Interviewer: What is the target?

Designer: It is a DUF1841 domain-containing protein from Myxococcota, possibly a single domain of the full protein.

Interviewer: The target sequence is: MTIKDYDVANPPSPEDWLAMDEGARIEAVREAHERTRSPTGQNAIAHATIHVIVESRLAEGHTAVVSAYDRFRAAGIDRHTTIHALASVVTRHIMAVLEQQAAFDQDAADRDFETLDPAAFRRKR

The starting design, a 64-residue minibinder, is: MSFRRFLVLIAKQYLREENEDATEEELEEFEDEIENMSDEELIEFYREHMTEYLYGIFDFFLNI

Predicted structure:
């Protein structure tokens, strides 16, 4: 299935998301950012790819990621900010793998998801 | 999506951007090489070729 009007605030069902090929997922997220003029930094495609990792983990029901997501949403954090917070954990662990030349440590990443604090992301409220 | 799959996905995108003149057949061969790398080979590929490509991601999401 192709999603032409993907919306970060209102994602497709997990089944529909997981049925999309990975390139289509990236393009849908990139287009959504462009359509809403949302900031992506210097590399919009790489930014969208990080979103896709998080969205796919959520759709797959990865326990630590889902738990953190639910905690953020319950705290009133908007969905896009929630995805970015989850993305920060993913990004930190990618950087650690590259800098330390070590295998990815899923248990460490899960612990970081489980301790991620919504209060740190509730700005100007 | 596994962490390895994420690394493969970004590496494929990097290769397409770095090889604008490649045929689709050549790109498929590059992508197959990435797909068949061991985890250690993929990490080395990233370190040798992609650190600067990913700099913007690190800066943006880590609030630097």
């Amino acid at each position: 299935m192709t999603i032409k009007d993907y919306d970060v605030a209102n994602p497709p069902s997990p089944e529909d998301w997981l049925a999309m090929d990975e390139g289509a997922r990236i393009e849908a997220v990139r287009e959504a950012h462009e359509r809403t003029r949302s900031p992506t930094g210097q590399n919009a495609i790489a930014h969208a790819t990080i979103h896709v990792i998080v969205e796919s983990r959520l759709a797959e029901g990865h326990t630590a990621v889902v738990s953190a997501y639910d905690r953020f949403r319950a705290a009133g954090i908007d969905r896009h900010t929630t995805i970015h917070a989850l993305a920060s954990v993913v990004t930190r662990h990618i950087m650690a793998v590259l800098e330390q030349q070590a295998a990815f440590d899923q248990d460490a990443a899960d612990r970081d998801f489980e301790t991620l604090d919504p209060a740190a992301f509730r700005r100007k409220r | 999506m596994s962490f390895r799959r994420f690394l493969v996905l970004i590496a494929k995108q990097y290769l397409r951007e770095e090889n604008e003149d490649a045929t689709e057949e050549e790109l498929e061969e590059f992508e197959d090489e990435i797909e068949n790398m061991s985890d250690e080979e993929l990490i080395e590929f990233y370190r040798e070729h992609m650190t600067e490509y990913l700099y913007g991601i690190f800066d943006f999401f880590l609030n630097i």

Where does it sit?

Designer: Its first and third helices lie against a largely helical surface of the target, with loops at the edges. Every structure and outcome here comes from prediction, not experiment.

Interviewer: Replacements are in the binder, and each variant is compared with the running best, initially the starting design. What does F3L/L54V/F61L do?

Designer: Computed binding stays about level. L3 keeps the target's I94, V97 and F104, and V54 settles against M95 and L98. L61 still meets H47, I50, H84 and A87 but loses T91. Similar hydrophobic coverage may explain the tie, and the starting design stays.

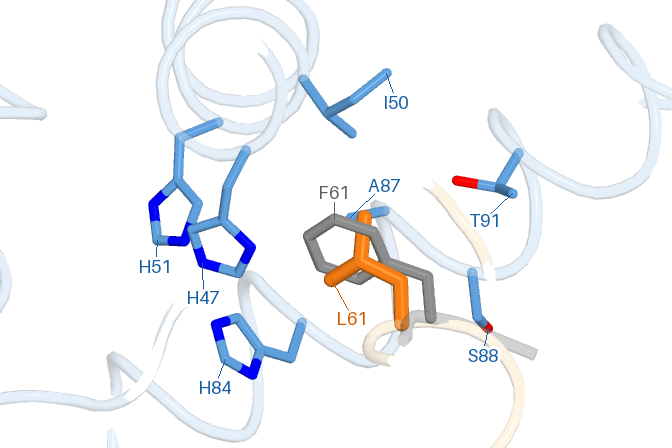
F61L near the target's H47, I50, H84, A87 and T91, with the old side chain gray, the new one orange and target residues blue. Throughout, dashed lines are the polar contacts of just the one model drawn; the discussion ignores those that don't recur across predictions.

Interviewer: And L7F/L62M?

Designer: Computed binding hardly moves, so neither is kept. L7 only grazes the target's I94, whereas F7 covers I94, V97 and L98. Position 62 holds T91 and R92 but gives up M95, so gain and loss may cancel.

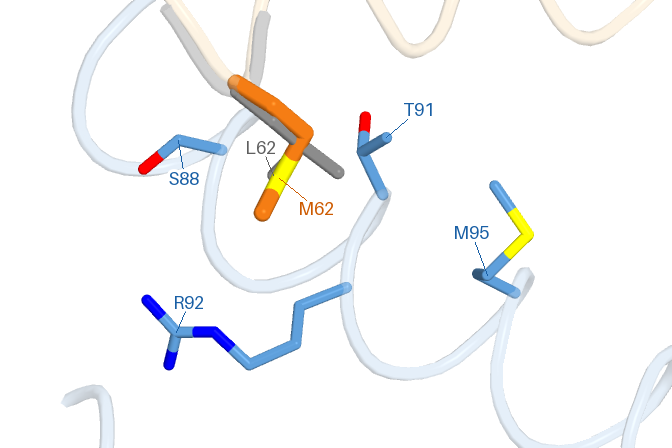
L62M beside the target's S88, T91, R92 and M95.

Interviewer: What about R5P/Y46L?

Designer: Again computed binding is essentially unchanged, and the running best stands. Proline removes the salt bridge from the binder's R5 to the target's E22, while L46 touches L98 as tyrosine does. The binder's R47 and L54 also settle on L98, so the bridge seems either dispensable or compensated for.

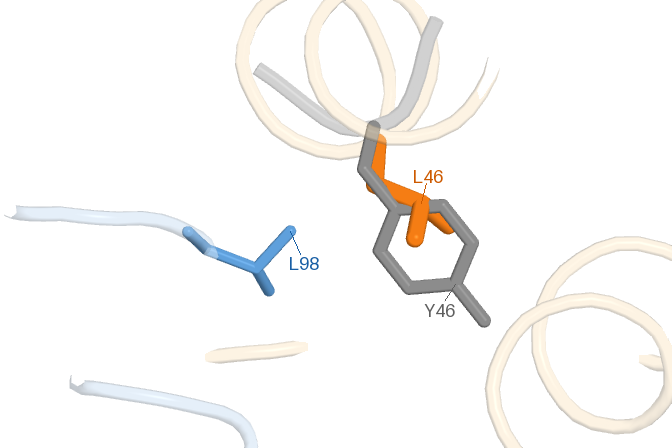
Y46L next to the target's L98.

Interviewer: How does F61P/L62Q fare?

Designer: Computed binding goes down, and the pair is dropped. With no reliable placement for this binder, its contacts are unknown. The original residues cover the target's H47, I50, H84, A87, T91, R92 and M95. Proline probably disturbs the helix, and glutamine is less suited to burial.

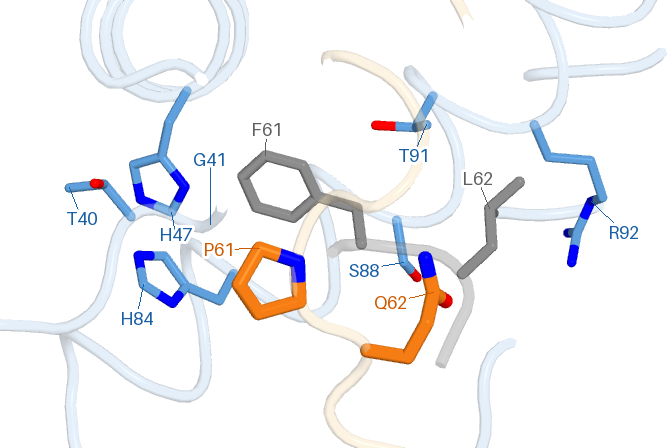
F61P/L62Q with the target's H47, H84, S88, T91 and R92.

Interviewer: What happens with R47K/Y53F?

Designer: Computed binding goes up, making this the running best. K47 touches the target's Q101, as arginine does. Y53 only brushes N43, but F53 rests against N43 and A46, and the binder's I57 gains T91. Losing the hydroxyl may let the ring sit closer, though either replacement could be responsible.

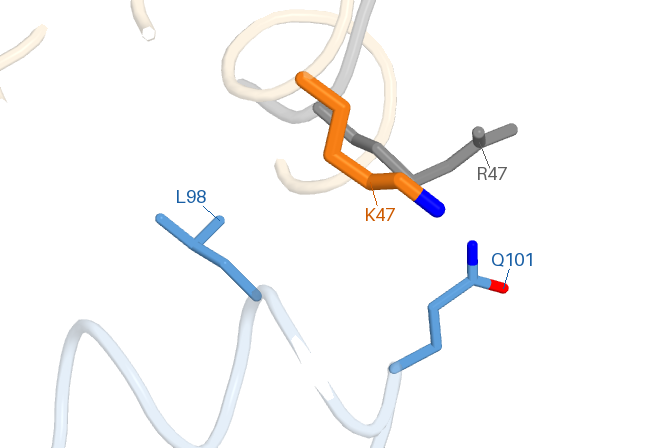
R47K near the target's L98 and Q101.

Interviewer: From there, Y46W/F53Y?

Designer: Computed binding drops, so both are discarded. W46 reaches only the target's L98, as before. Y53 hydrogen-bonds to N43 but loses the packing against A46, and the binder's M1 loses its backbone hydrogen bond to E60. This fits a preference for phenylalanine at 53, without isolating it.

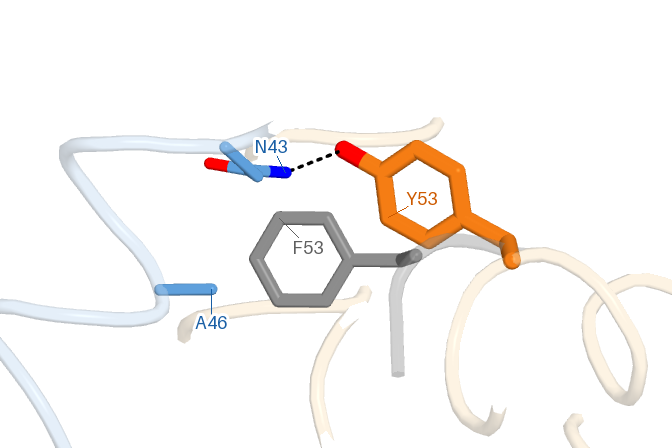
F53Y beside the target's N43 and A46.

Interviewer: And F53L/F60S?

Designer: Computed binding goes down sharply. No dependable pose emerges, and the variant is set aside. The binder's F60 normally lies between the target's P39, T40 and G41 loop and H47 and H84, a space serine is probably too small to fill. The ring against N43 and A46 is removed too.

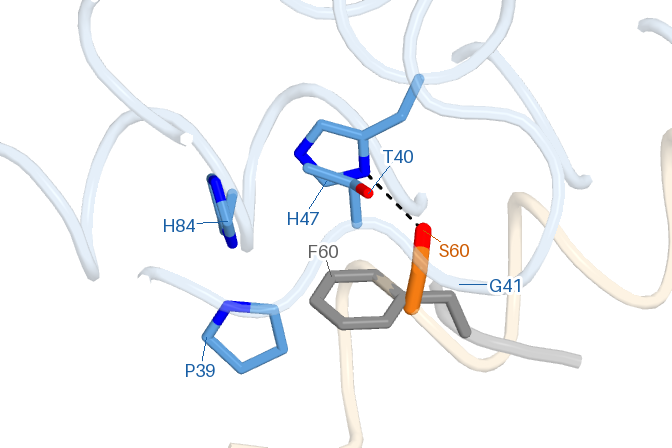
F60S with the target's P39, T40, G41, H47 and H84.

Interviewer: What comes of I10A/E17R/F58Y?

Designer: A large fall in computed binding rules it out. A10 loses the target's I50 and I53, and R17 lacks glutamate's hydrogen bond to N43. Where F58 sits against T91, I94 and M95, tyrosine only skims T91 and M95. Any of these losses could matter.

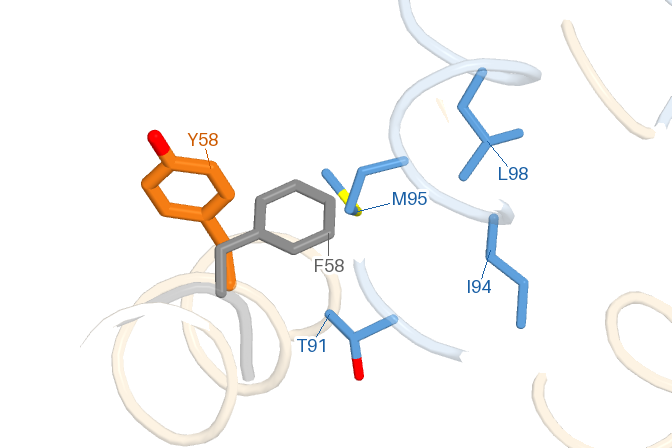
F58Y near the target's T91, I94, M95 and L98.

Interviewer: How about Q13E/F61M?

Designer: Computed binding falls steeply, and neither is kept. E13 retains the target's I26 and I45 but loses T49. M61 just grazes T91, vacating the pocket around H47, I50, H84 and A87, and the binder's L62 leaves T91 and R92. Flexible methionine may seat this end of the helix poorly.

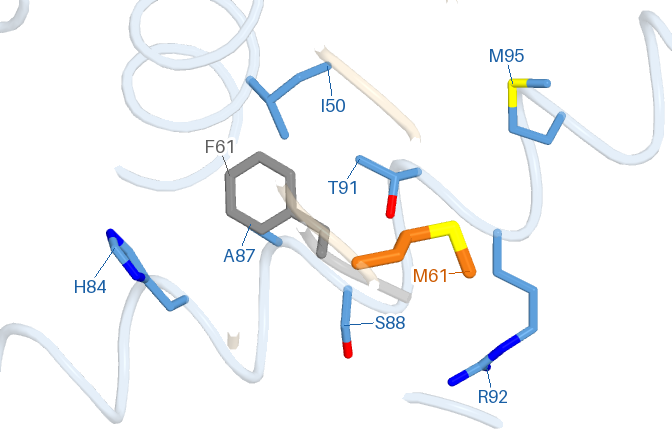
F61M with the target's I50, H84, A87, S88 and T91.

Interviewer: What does F58I/F60L give?

Designer: Much lower computed binding, and the running best stays. The binder cannot be placed with confidence. Both replacements are hydrophobic, so that alone seems insufficient. Flat rings may fit better against the target's T91, I94 and M95 and beside its P39 loop.

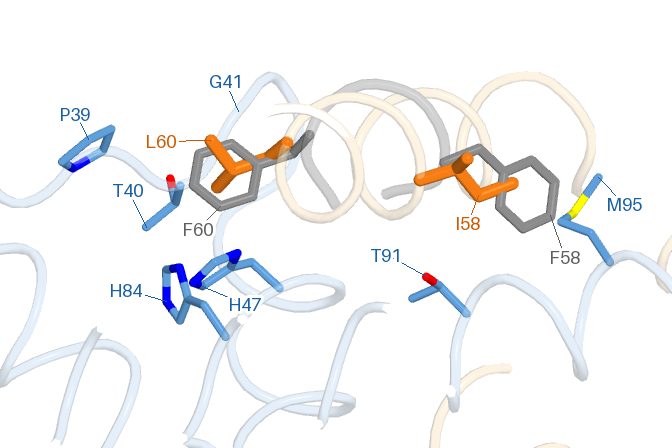
F58I/F60L with the target's P39, T40, G41, H47, H84, T91 and M95.

Interviewer: And F3Y/F61M?

Designer: Computed binding goes down a long way, so it is rejected. The binder shifts, with Y3 leaving the target's H93, I94 and V97 for R57 and Q106 while keeping F104. M61 only brushes A87, S88 and T91. Methionine again fails to fill the pocket, though it is never the sole replacement.

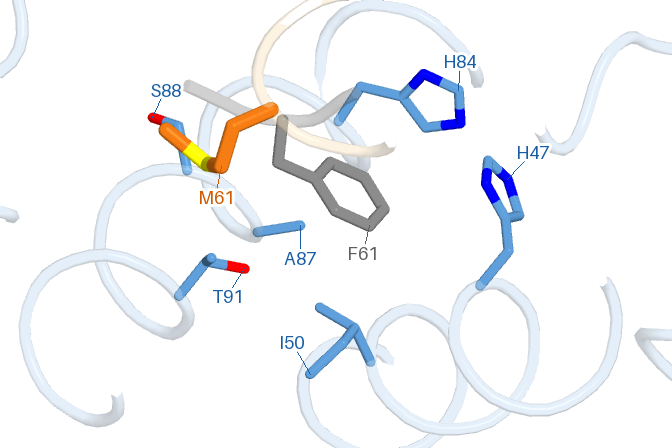
F61M near the target's H47, I50, H84, A87, S88 and T91.

Interviewer: What of F61V/L62I?

Designer: The drop in computed binding is large, and these go no further. The pose is too uncertain to read. Both side chains branch next to the backbone, which suits helices less well, and valine may be too short for the pocket by the target's H47 and H84.

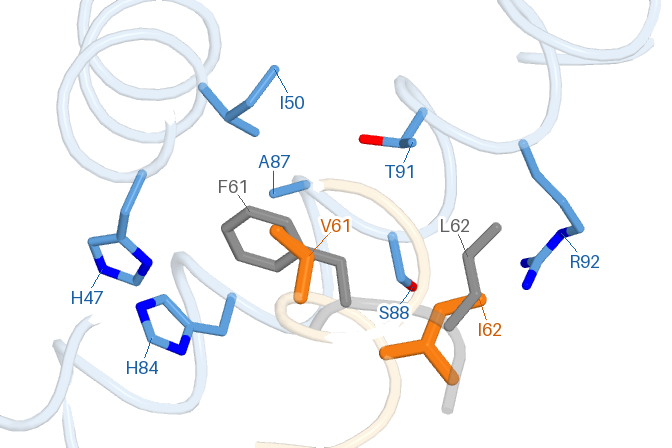
F61V/L62I with the target's H47, I50, H84, A87, T91 and R92.

Interviewer: How does E17Q/G56N do?

Designer: Computed binding goes up substantially, and this becomes the running best. Q17 keeps the hydrogen bond to the target's N43 without the charge. N56 adds a contact with N43 where glycine has no steady one, and replacing glycine may stabilize the helix. These modest contact changes don't fully explain the size of the gain.

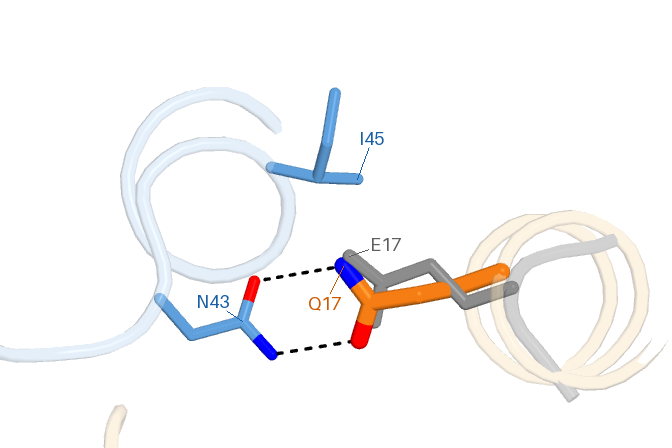
E17Q beside the target's N43 and I45.

Interviewer: On that background, F3L/L9I/F58W?

Designer: Computed binding declines sharply, so none is retained. L3 and W58 each lose the target's I94, while I9 trades I26 and T49 for I53. F3L appeared earlier in a neutral variant, which casts more suspicion on the other two. Tryptophan may be too bulky at 58.

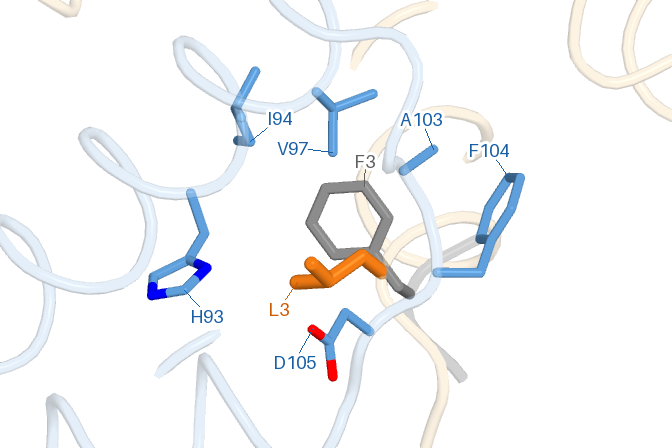
F3L with the target's H93, I94, V97 and F104.

Interviewer: And L54F/I57V?

Designer: Computed binding goes far down, and the pair is dropped. F54 goes from leucine's light touch on the target's L98 to covering I94, M95 and L98. But V57 loses T91, and the binder's F53 and N56 leave N43. The bigger ring or the shorter side chain may unseat the helix.

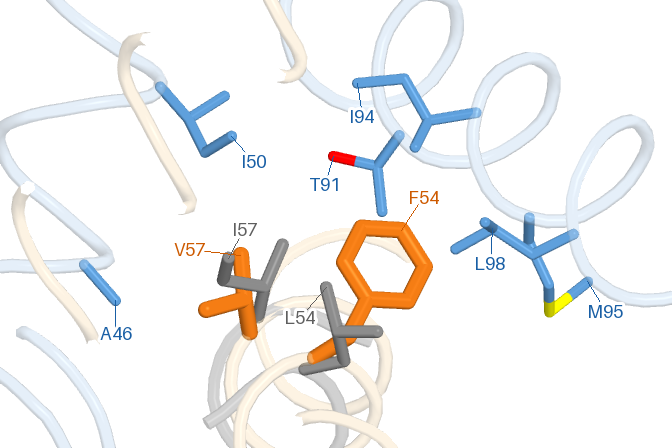
L54F/I57V near the target's A46, I50, T91, I94, M95 and L98.

Interviewer: What happens with F3M/F6E/F61Y?

Designer: Computed binding rises, and all three enter the running best. M3 keeps the target's H93, I94, V97 and F104 and adds D105. E6 still touches I53, but now forms a salt bridge with R57 and a hydrogen bond to Q106. Y61 preserves the ring's contacts and hydrogen-bonds to both the side chain and backbone of H47. Adding polar partners while keeping the packing plausibly helps, but the credit cannot be divided.

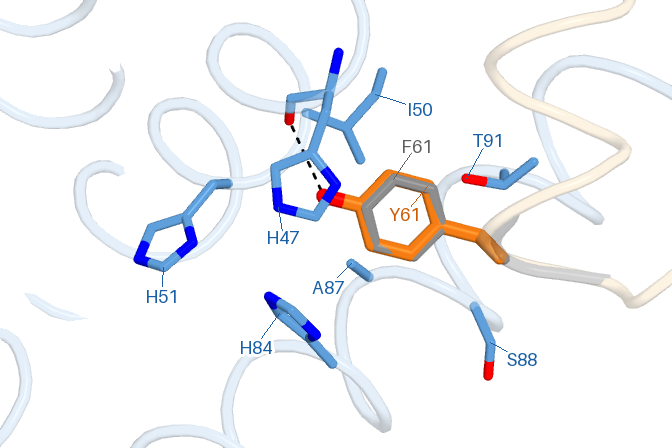
F61Y among the target's H47, I50, H84, A87 and T91.

Interviewer: What about M1T/L9Y/Y46N?

Designer: Computed binding goes down, leaving the running best in place. Y9 keeps the target's E22 and I26, hydrogen-bonds to E22 and adds T49, V52 and I53, while N46 still meets L98. However, T1 loses methionine's contact with E22 and its backbone bonds to E60 and Q106, and the binder's R5 approaches the similarly charged R57. Those costs may outweigh the gains.

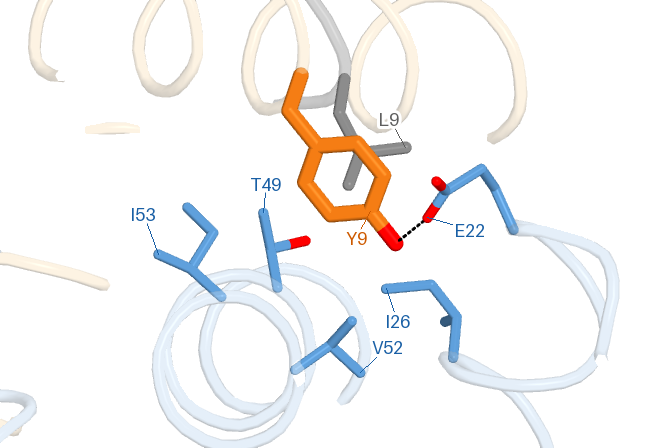
L9Y with the target's E22, I26, T49, V52 and I53.

Interviewer: And R4G/L7V/F60N?

Designer: Computed binding plunges, and the variant is discarded. No trustworthy arrangement of the complex is found. R4 only brushes the target's F104, but glycine could loosen the helix, and valine shortens the side chain facing I94 and F104. Asparagine removes the ring at 60, a loss that each time accompanies an uncertain pose.

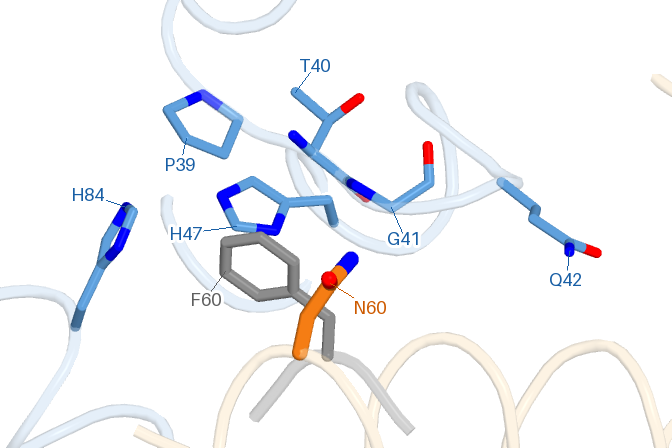
F60N near the target's P39, T40, G41, H47 and H84.

Interviewer: What does L7K/I57D do?

Designer: It sends computed binding down heavily and is not kept. K7 retains the target's F104 but loses I94. D57 hydrogen-bonds to N43 and abandons A46, I50 and T91. Charged side chains probably suit these largely nonpolar surfaces poorly.

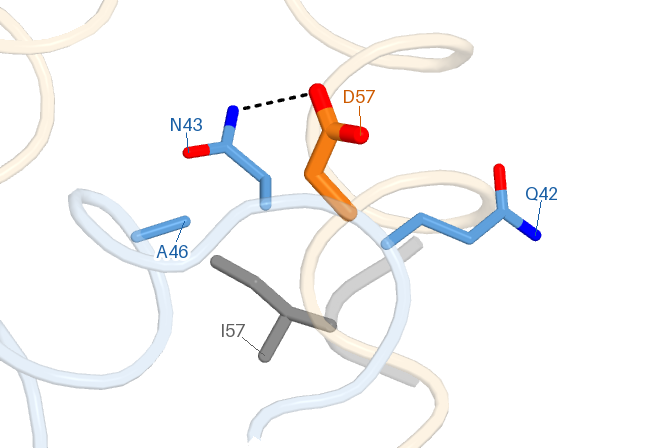
I57D near the target's Q42, N43 and A46, with the old binder laid onto the new pose.

Interviewer: Which design is best overall?

Designer: The one combining R47K/Y53F, E17Q/G56N and F3M/F6E/F61Y. Its computed binding is far above the starting design's, and its interface is predicted with confidence.

Its sequence is: MSMRRELVLIAKQYLRQENEDATEEELEEFEDEIENMSDEELIEFYKEHMTEFLYNIFDFYLNI

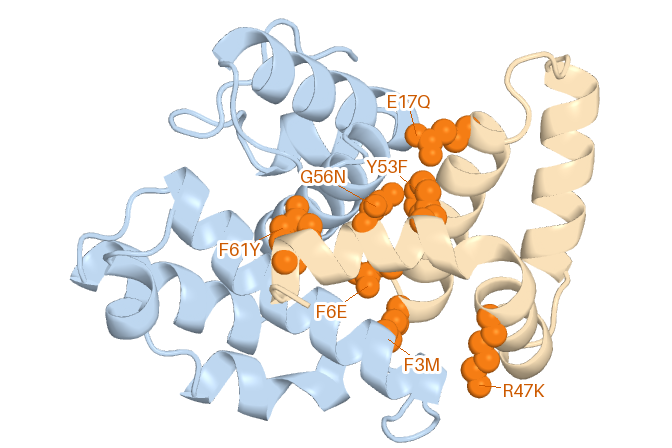
The whole final complex, with the target pale blue, the binder pale orange and side chains that differ from the start as orange spheres.

Interviewer: So what does this target want from a binder?

Designer: The predictions favor a hydrophobic face on the third helix, though replacements always come in groups, so each preference is an inference. That face has I57 against the target's A46, I50 and T91, F58 against T91 and M95, and F60 between the P39 loop and the histidines. At 61, tyrosine fills the pocket and bonds to H47, while phenylalanine and apparently leucine also fit. Leucine or methionine serves at 62.

Around the target's N43, they favor the binder's F53 with neutral amides at 17 and 56. On the first helix, they favor nonpolar side chains at 3, 7 and 10, facing the target's I94, V97, F104 and I50, and glutamate at 6 opposite R57. The binder's M1 is worth keeping for its backbone bonds.

They argue against replacing F58 or F60, shortening or charging I57, and putting proline, valine or methionine at 61. Above all, they disfavor gaining a hydrogen bond or extra contact at the expense of packing already in place.